A tyrosine lying on a strand, with a valine and several glutamates nearby, marked the site on the target, a lipopolysaccharide-assembly protein from Thermonema. Nothing was measured at the bench: all structures and effects on binding were model predictions.

Target sequence: MVWRTYKIKTPVYWLLLLLPALYACGHYSFSGVSTNAQSITVSTFFNNAGAGPADLAQNLTIQLRDYYQRNSRLAVVNEGGELYVEGEIINYSVAPIAPTGNDRSAQTRLSIAVRIRFVNTLNESENFEETITQYADFDQGLSLSDVENAKVQEILDKIIFDIFQRTVANW

Starting minibinder, 64 residues: LEELLKEMLKMMREEIKTIKRLIKMAEESGNPEMAEEFKEMLSEAQKRHTKVSFMLMEVKRASQ

Here is the predicted structure of the unmutated complex.
Amino acid sequence: MVWRTYKIKTPVYWLLLLLPALYACGHYSFSGVSTNAQSITVSTFFNNAGAGPADLAQNLTIQLRDYYQRNSRLAVVNEGGELYVEGEIINYSVAPIAPTGNDRSAQTRLSIAVRIRFVNTLNESENFEETITQYADFDQGLSLSDVENAKVQEILDKIIFDIFQRTVANW
Amino acid sequence: LEELLKEMLKMMREEIKTIKRLIKMAEESGNPEMAEEFKEMLSEAQKRHTKVSFMLMEVKRASQ
Repeated sequence: MVWRTYKIKTPVYWLLLLLPALYACGHYSFSGVSTNAQSITVSTFFNNAGAGPADLAQNLTIQLRDYYQRNSRLAVVNEGGELYVEGEIINYSVAPIAPTGNDRSAQTRLSIAVRIRFVNTLNESENFEETITQYADFDQGLSLSDVENAKVQEILDKIIFDIFQRTVANW
Repeated sequence: LEELLKEMLKMMREEIKTIKRLIKMAEESGNPEMAEEFKEMLSEAQKRHTKVSFMLMEVKRASQ
């Protein structure tokens, strides 16, 4: 009597190899930033651009903290967070831009740049330092003083979204 | 200097993980006083890790 050898059941060996990988994959996911991080500290931002509304850095700080609180499971804590964000406003500038597309009116661009540093105390590979720049445009015929509050808020919303995406929404 | 800071951060991360496990064990054993002590230790460990992380970032920047 001739026994069939196990060579035809090669897929069974691959299934056995997958069990450790599945366990490791699941374990790794639980060890990741989103699995272990439960708190964040957002330090008070500073305005080092020398321009812009006096409360610009404070408003950015407050709104960023609120954004983390409302859009994540992270507890926002004053110190000792598992995640840490700090930053500074490094540019606040207004410059003309040429119209593009169908808009024939000259535009003025308000730009805000923020340098941030991020630390994940549970996974150092996620630590980074990056400059985020956002802008809002308005008709050159408008005075900055008339539109500044609205345009600054538009830019802050974009910066806050970018910070959130870069820190806790990256996979 | 950079490599030593990296090794220090790895050890501090393991400290943080161990403290988190100690907190969980203290809570499961019904010892809230011990759990609060470990939570304070965790907060201090997180702050130290963050400080050393910034030192490493500065060292990397200076080497560019």

The binder met the target with two helices. Helix 1 reached the target's Glu82, Leu122 and Glu124. Helix 2 ran from the target's Glu79–Glu82 loop, across Thr121, Tyr84 and Val119, to Arg117 and Glu129. Every mutation was made in the binder, and each variant was built on and compared with the best design so far, the incumbent.

The first variant was K20Y/Q46I. Lys20 had formed a salt bridge with the target's Glu82, while Gln46 lay along Gly80, Gly81 and Glu82 and hydrogen-bonded to Thr121. The variant ranked lower. Tyr20 offered Glu82 only a hydrogen bond, and Ile46 touched Thr121 without bonding to it. Either loss could have mattered beside this acidic loop.

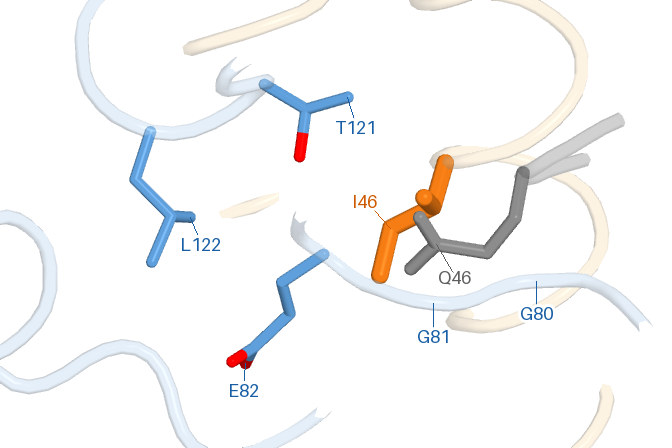
Q46I beside target Gly80, Glu82 and Thr121, with the old side chain gray, the new one orange and target residues blue. Throughout, dashed lines are the polar contacts of just the one model drawn; a bond that most other predictions lack is treated as absent in the text.

R13E/R61Q replaced two arginines, which had been paired with the target's Glu124 and Glu129, respectively. This was computed to be unfavorable. Glu13 bonded to the backbone of Glu124 and Gln61 to Glu129, but both salt bridges vanished, and the binder's His49 and Glu58 lost their links to Glu124 and Arg117. A more negative binder probably suited these carboxylates poorly.

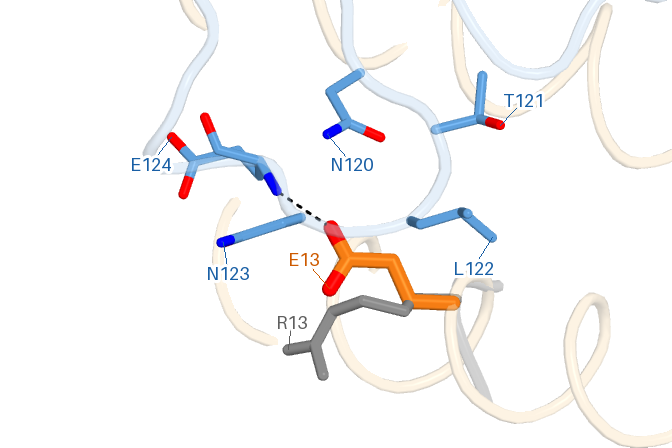
R13E near target Leu122, Asn123 and Glu124.

In L9A/R13D, both original residues had rested against the target's Glu124, and Arg13 also touched Leu122. The variant ranked far lower, and no reliable pose emerged. Shrinking the leucine while placing an acid near Glu124 may have combined lost packing with repulsion.

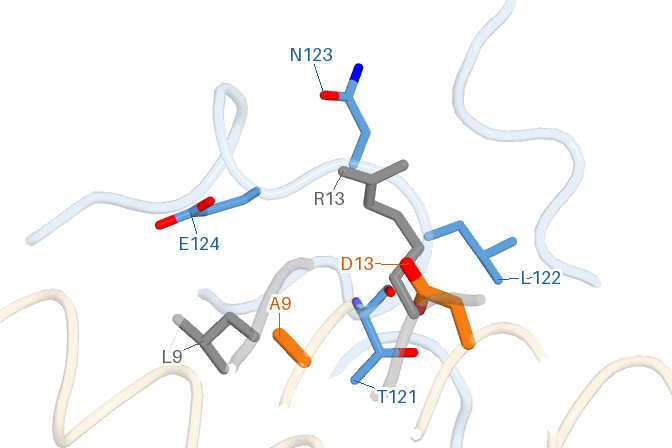
R13D and L9A with the target stretch from Thr121 to Glu124.

S43V/Q46R/S63N altered Ser43, which grazed the target's Glu79 and Gly80; Gln46, the partner of Thr121; and Ser63, which had no lasting contact. It was superior by the score and became the incumbent. Val43 settled against Glu79, while Arg46 exchanged the Thr121 bond for a Gly80 backbone hydrogen bond and a Glu82 salt bridge. A better match to the acidic loop seemed likely, although no single mutation could be credited.

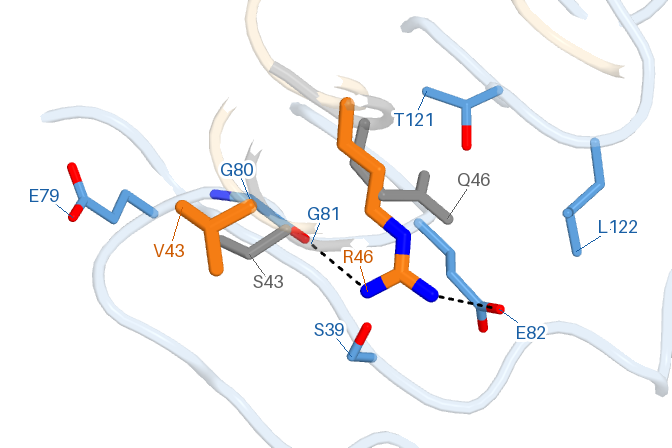
Q46R and S43V alongside target Glu79, Gly80, Glu82 and Thr121.

T50V/F54L addressed the target's strands, where Thr50 had contacted Tyr84 and Val119, and Phe54 had covered those plus Glu86 and Arg117. The pair was expected to enhance affinity and was carried forward. Val50 stayed on Tyr84, and Leu54 on Glu86, Arg117 and Val119. The binder's Met57 gained contact with Arg117 as Glu58 lost its salt bridge there. Compact nonpolar side chains may have fitted this surface more comfortably.

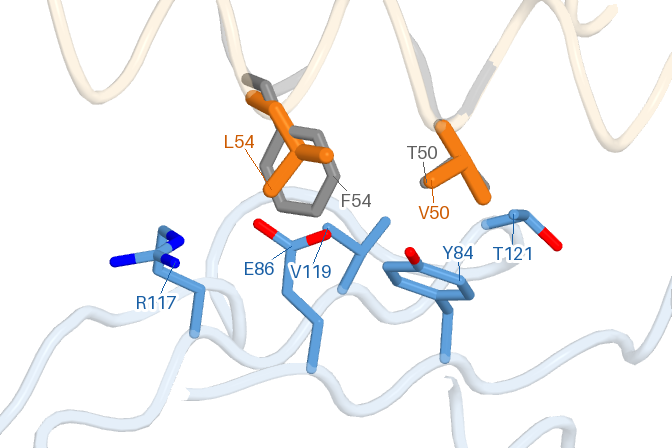
F54L and T50V over target Tyr84, Glu86, Arg117 and Val119.

Next came R13N/K47R, at residues that formed salt bridges with the target's Glu124 and Glu79. The ranking hardly moved, and the incumbent stayed. Asn13 hydrogen-bonded to Glu124 and Arg47 preserved the Glu79 bridge, suggesting that a neutral hydrogen-bond donor could serve at position 13.

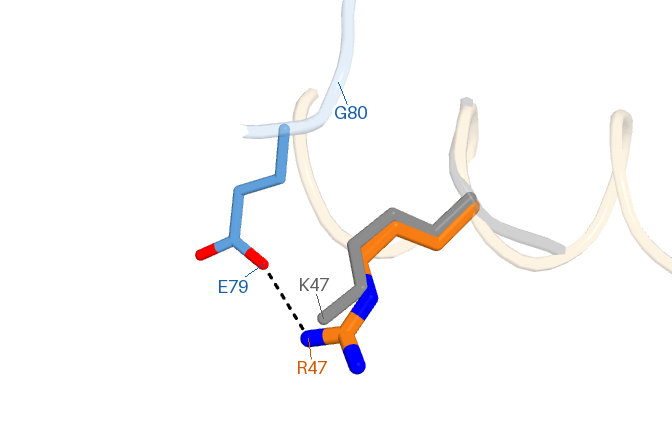
K47R by target Glu79 and Gly80, with the old binder laid onto the new pose.

L9V/V43Y/L54A changed Leu9, now only brushing the target's Glu124; Val43, on Glu79; and Leu54, on Glu86, Arg117 and Val119. It was far inferior by the score. The binder could not be placed with confidence. Alanine may have left a gap over the strands, though the other mutations could also have contributed.

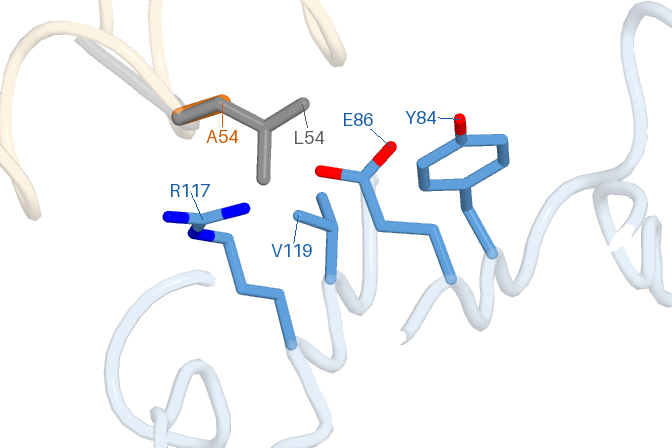
L54A opposite target Tyr84, Glu86, Arg117 and Val119.

K47R/V50P involved the lysine paired with the target's Glu79 and the valine resting on Tyr84. Binding was predicted to diminish sharply. Both contacts survived, but the pose shifted and the binder's Arg46 lost its bond to Gly80. Since K47R had appeared harmless earlier, suspicion fell on proline, which lacks the backbone NH needed in mid-helix.

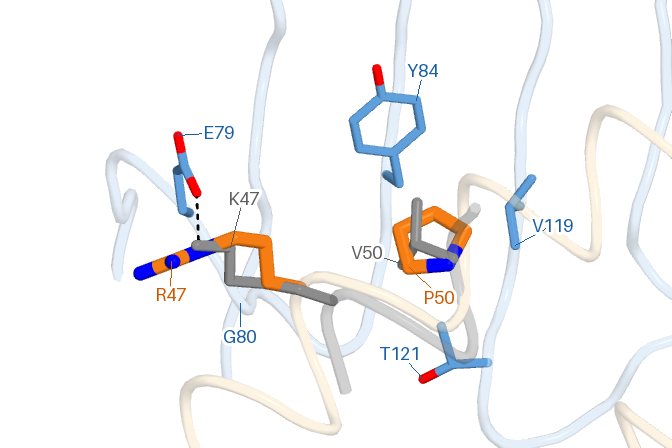
V50P and K47R near target Glu79, Tyr84 and Val119, with the old binder laid onto the new pose.

K20R/R46H exchanged both residues that formed salt bridges with the target's Glu82. The result was computed to be about neutral and was not kept. Arg20 retained its bridge and reached Leu122, while His46 gave up the bridge but still bonded to the Gly80 backbone. That hydrogen bond perhaps mattered more than charge at position 46.

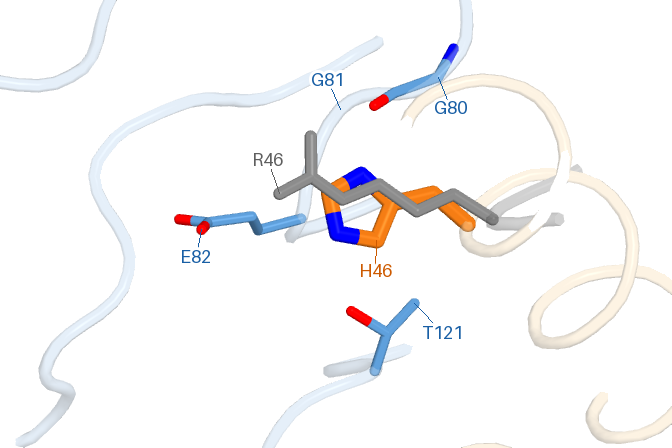
R46H next to target Gly80, Gly81, Glu82 and Thr121.

S53W/L54Y put aromatic rings in place of two residues touching the target's Val119, one of which, Leu54, also met Glu86 and Arg117. It ranked far below the incumbent and gave no dependable pose. Crowding between helix and strands was a plausible cause.

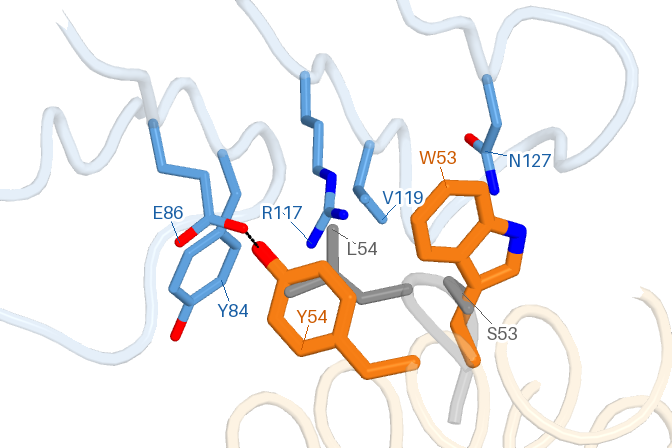
L54Y and S53W facing target Tyr84, Arg117, Val119 and Asn127.

With V50L/L54W, the valine on the target's Tyr84 and the leucine on Glu86, Arg117 and Val119 both grew larger. The change was computed to be strongly unfavorable. Again the placement was uncertain, consistent with limited room in the middle of the interface.

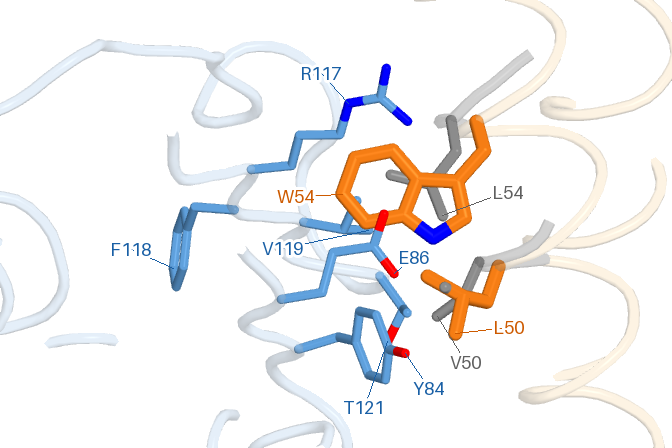
L54W and V50L by target Tyr84, Glu86, Arg117 and Val119.

S53L/R61K replaced the serine against the target's Val119 and the arginine paired with Glu129. It ranked about level with the incumbent, which was retained. Leu53 spread onto Thr121 and Glu124, and Lys61 kept the salt bridge. The added packing may have been offset as the binder's Lys20 lost its bridge to Glu82 and His49 left Glu124.

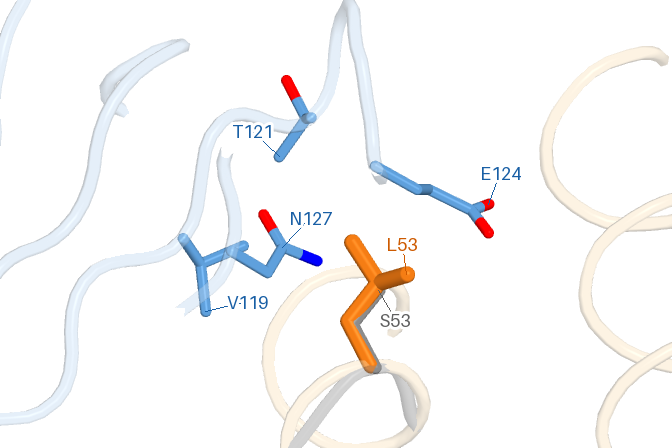
S53L among target Val119, Thr121, Glu124 and Asn127, with the old binder laid onto the new pose.

L9Y/R46M altered Leu9, at the fringe of the target's Glu124, and Arg46, which held Gly80 and Glu82. It was expected to reduce affinity greatly. Tyr9 bonded to the Glu124 backbone, and the binder's Lys60 took over the Glu124 salt bridge from Arg13. Met46 lay against the loop with neither of arginine's polar links, a loss that the new contacts apparently could not repay.

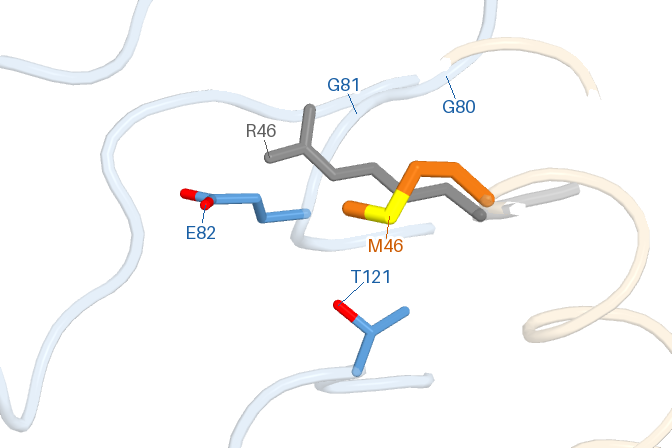
R46M beside target Gly80, Gly81, Glu82 and Thr121.

In K47Q/L54A, the outgoing lysine had paired with the target's Glu79, and the leucine had covered Glu86, Arg117 and Val119. The variant ranked much lower, with no trustworthy pose. Both variants containing Ala54 had now behaved this way, pointing to a need for some bulk there, although neither isolated it.

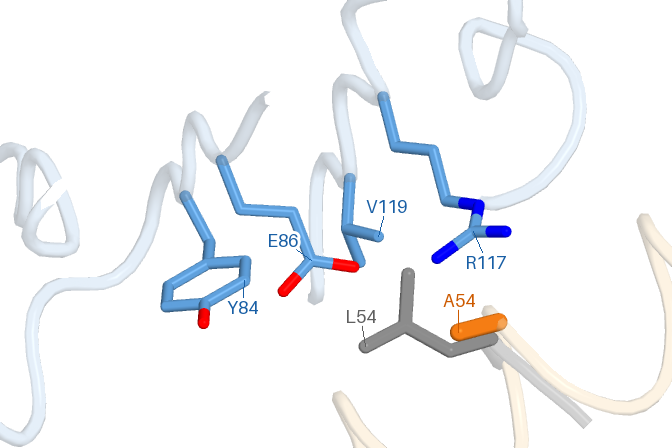
L54A with target Tyr84, Glu86, Arg117 and Val119.

L9H/R46S returned to the leucine skimming the target's Glu124 and the arginine bonded to Gly80 and Glu82. By the score it was inferior. His9 leaned on Glu124, but Ser46 touched only Gly80 and made no hydrogen bond. Serine was probably too short, and new contacts from the binder's Ile16 and Lys20 did not appear to compensate.

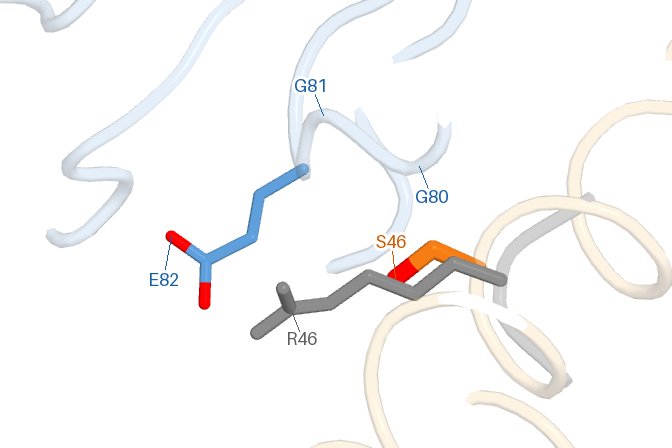
R46S near target Gly80, Gly81 and Glu82.

E40R/R46N changed Glu40, which had no persistent target contact, along with the arginine on the target's Gly80 and Glu82. It was predicted to boost binding substantially and became the incumbent. Asn46 hydrogen-bonded to both the Gly80 backbone and Thr121, combining bonds that arginine and glutamine had made separately. The pose shifted: the binder's Lys20 reached the backbone of target Asn36, while His49 left Glu124 and Leu54 left Val119. Linking the two loops was a likely benefit. Arg40 also made no steady contact, though its charge might have helped near an acidic site.

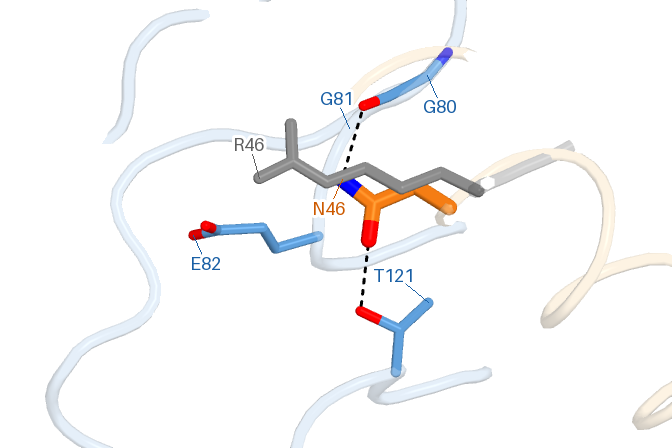
R46N with target Gly80, Gly81, Glu82 and Thr121.

M11R/T18I/N46H replaced Met11 and Thr18, neither in regular contact with the target, and the asparagine joining Gly80 to Thr121. This variant ranked lower. His46 kept the Gly80 bond but lost Thr121, and in the shifted pose the binder's Lys20 let go of Asn36. That supported a role for the paired bonds, although effects of the helix 1 mutations could not be excluded.

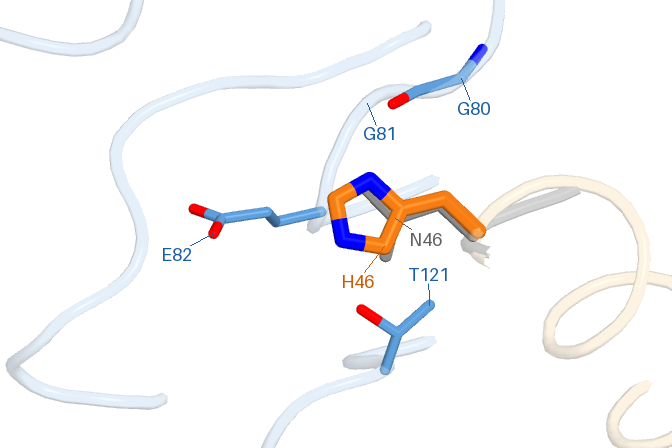
N46H alongside target Gly80, Gly81, Glu82 and Thr121.

N46L/V50R exchanged the same asparagine and the valine that now touched the target's Tyr84 and Val119. It was computed to be highly unfavorable. The pose moved, Leu46 made neither hydrogen bond, and Arg50 touched only Tyr84. Nonpolar chemistry at the loops and a long charged side chain on the strands were probably both mismatched.

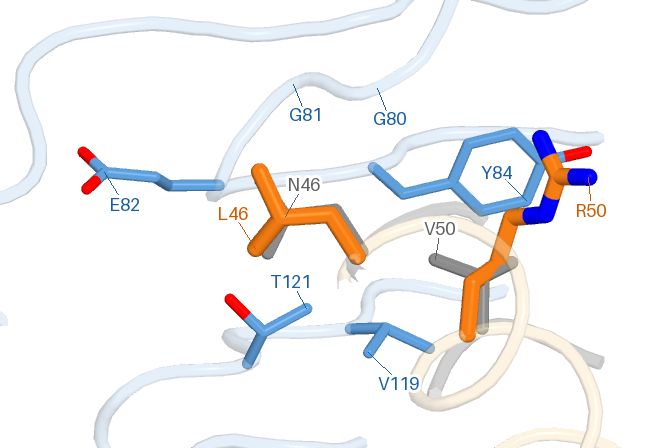
N46L and V50R near target Gly80, Glu82, Tyr84, Val119 and Thr121.

The best design overall carried E40R/S43V/Q46N/T50V/F54L/S63N. It ranked far higher than the start, and its interface was predicted with confidence.

Final sequence: LEELLKEMLKMMREEIKTIKRLIKMAEESGNPEMAEEFKRMLVEANKRHVKVSLMLMEVKRANQ

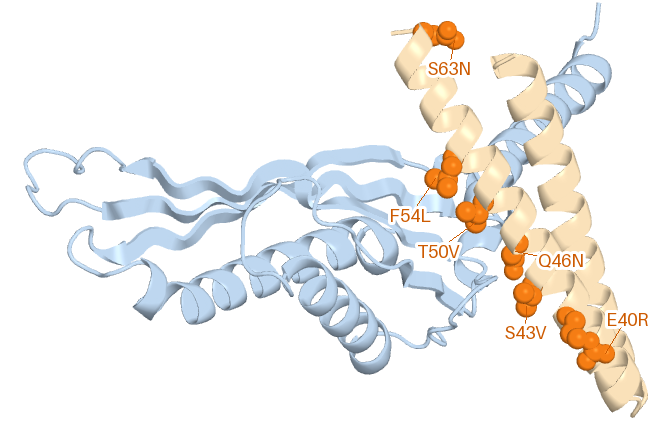
The whole final complex, with the target pale blue, the binder pale orange and side chains that differ from the start as orange spheres.

Taken together, the predictions favored a binder with a precise polar contact at the loops, moderate nonpolar packing on the strands, and positive charge around both. Because mutations always came in groups, each positional preference remained an inference. At binder position 46, asparagine fared best, bonding to the target's Gly80 backbone and Thr121. Arginine and histidine kept the Gly80 bond alone of the two, and every variant with isoleucine, methionine, leucine or serine there lost ground.

Over the target's Tyr84, Glu86, Arg117 and Val119, the preferred binder residues were Val50 and Leu54, flanked by Ser53 and Met57, with leucine tolerated at 53. The binder's His49 held the Thr121 backbone, while Arg13, Lys20, Lys47 and Arg61 paired with the target's Glu124, Glu82, Glu79 and Glu129, respectively. Swaps between lysine and arginine were tolerated where tried, as was asparagine at 13. The predictions argued against acids at 13, proline or arginine at 50, alanine at 54, and enlarging position 54 together with 50 or 53.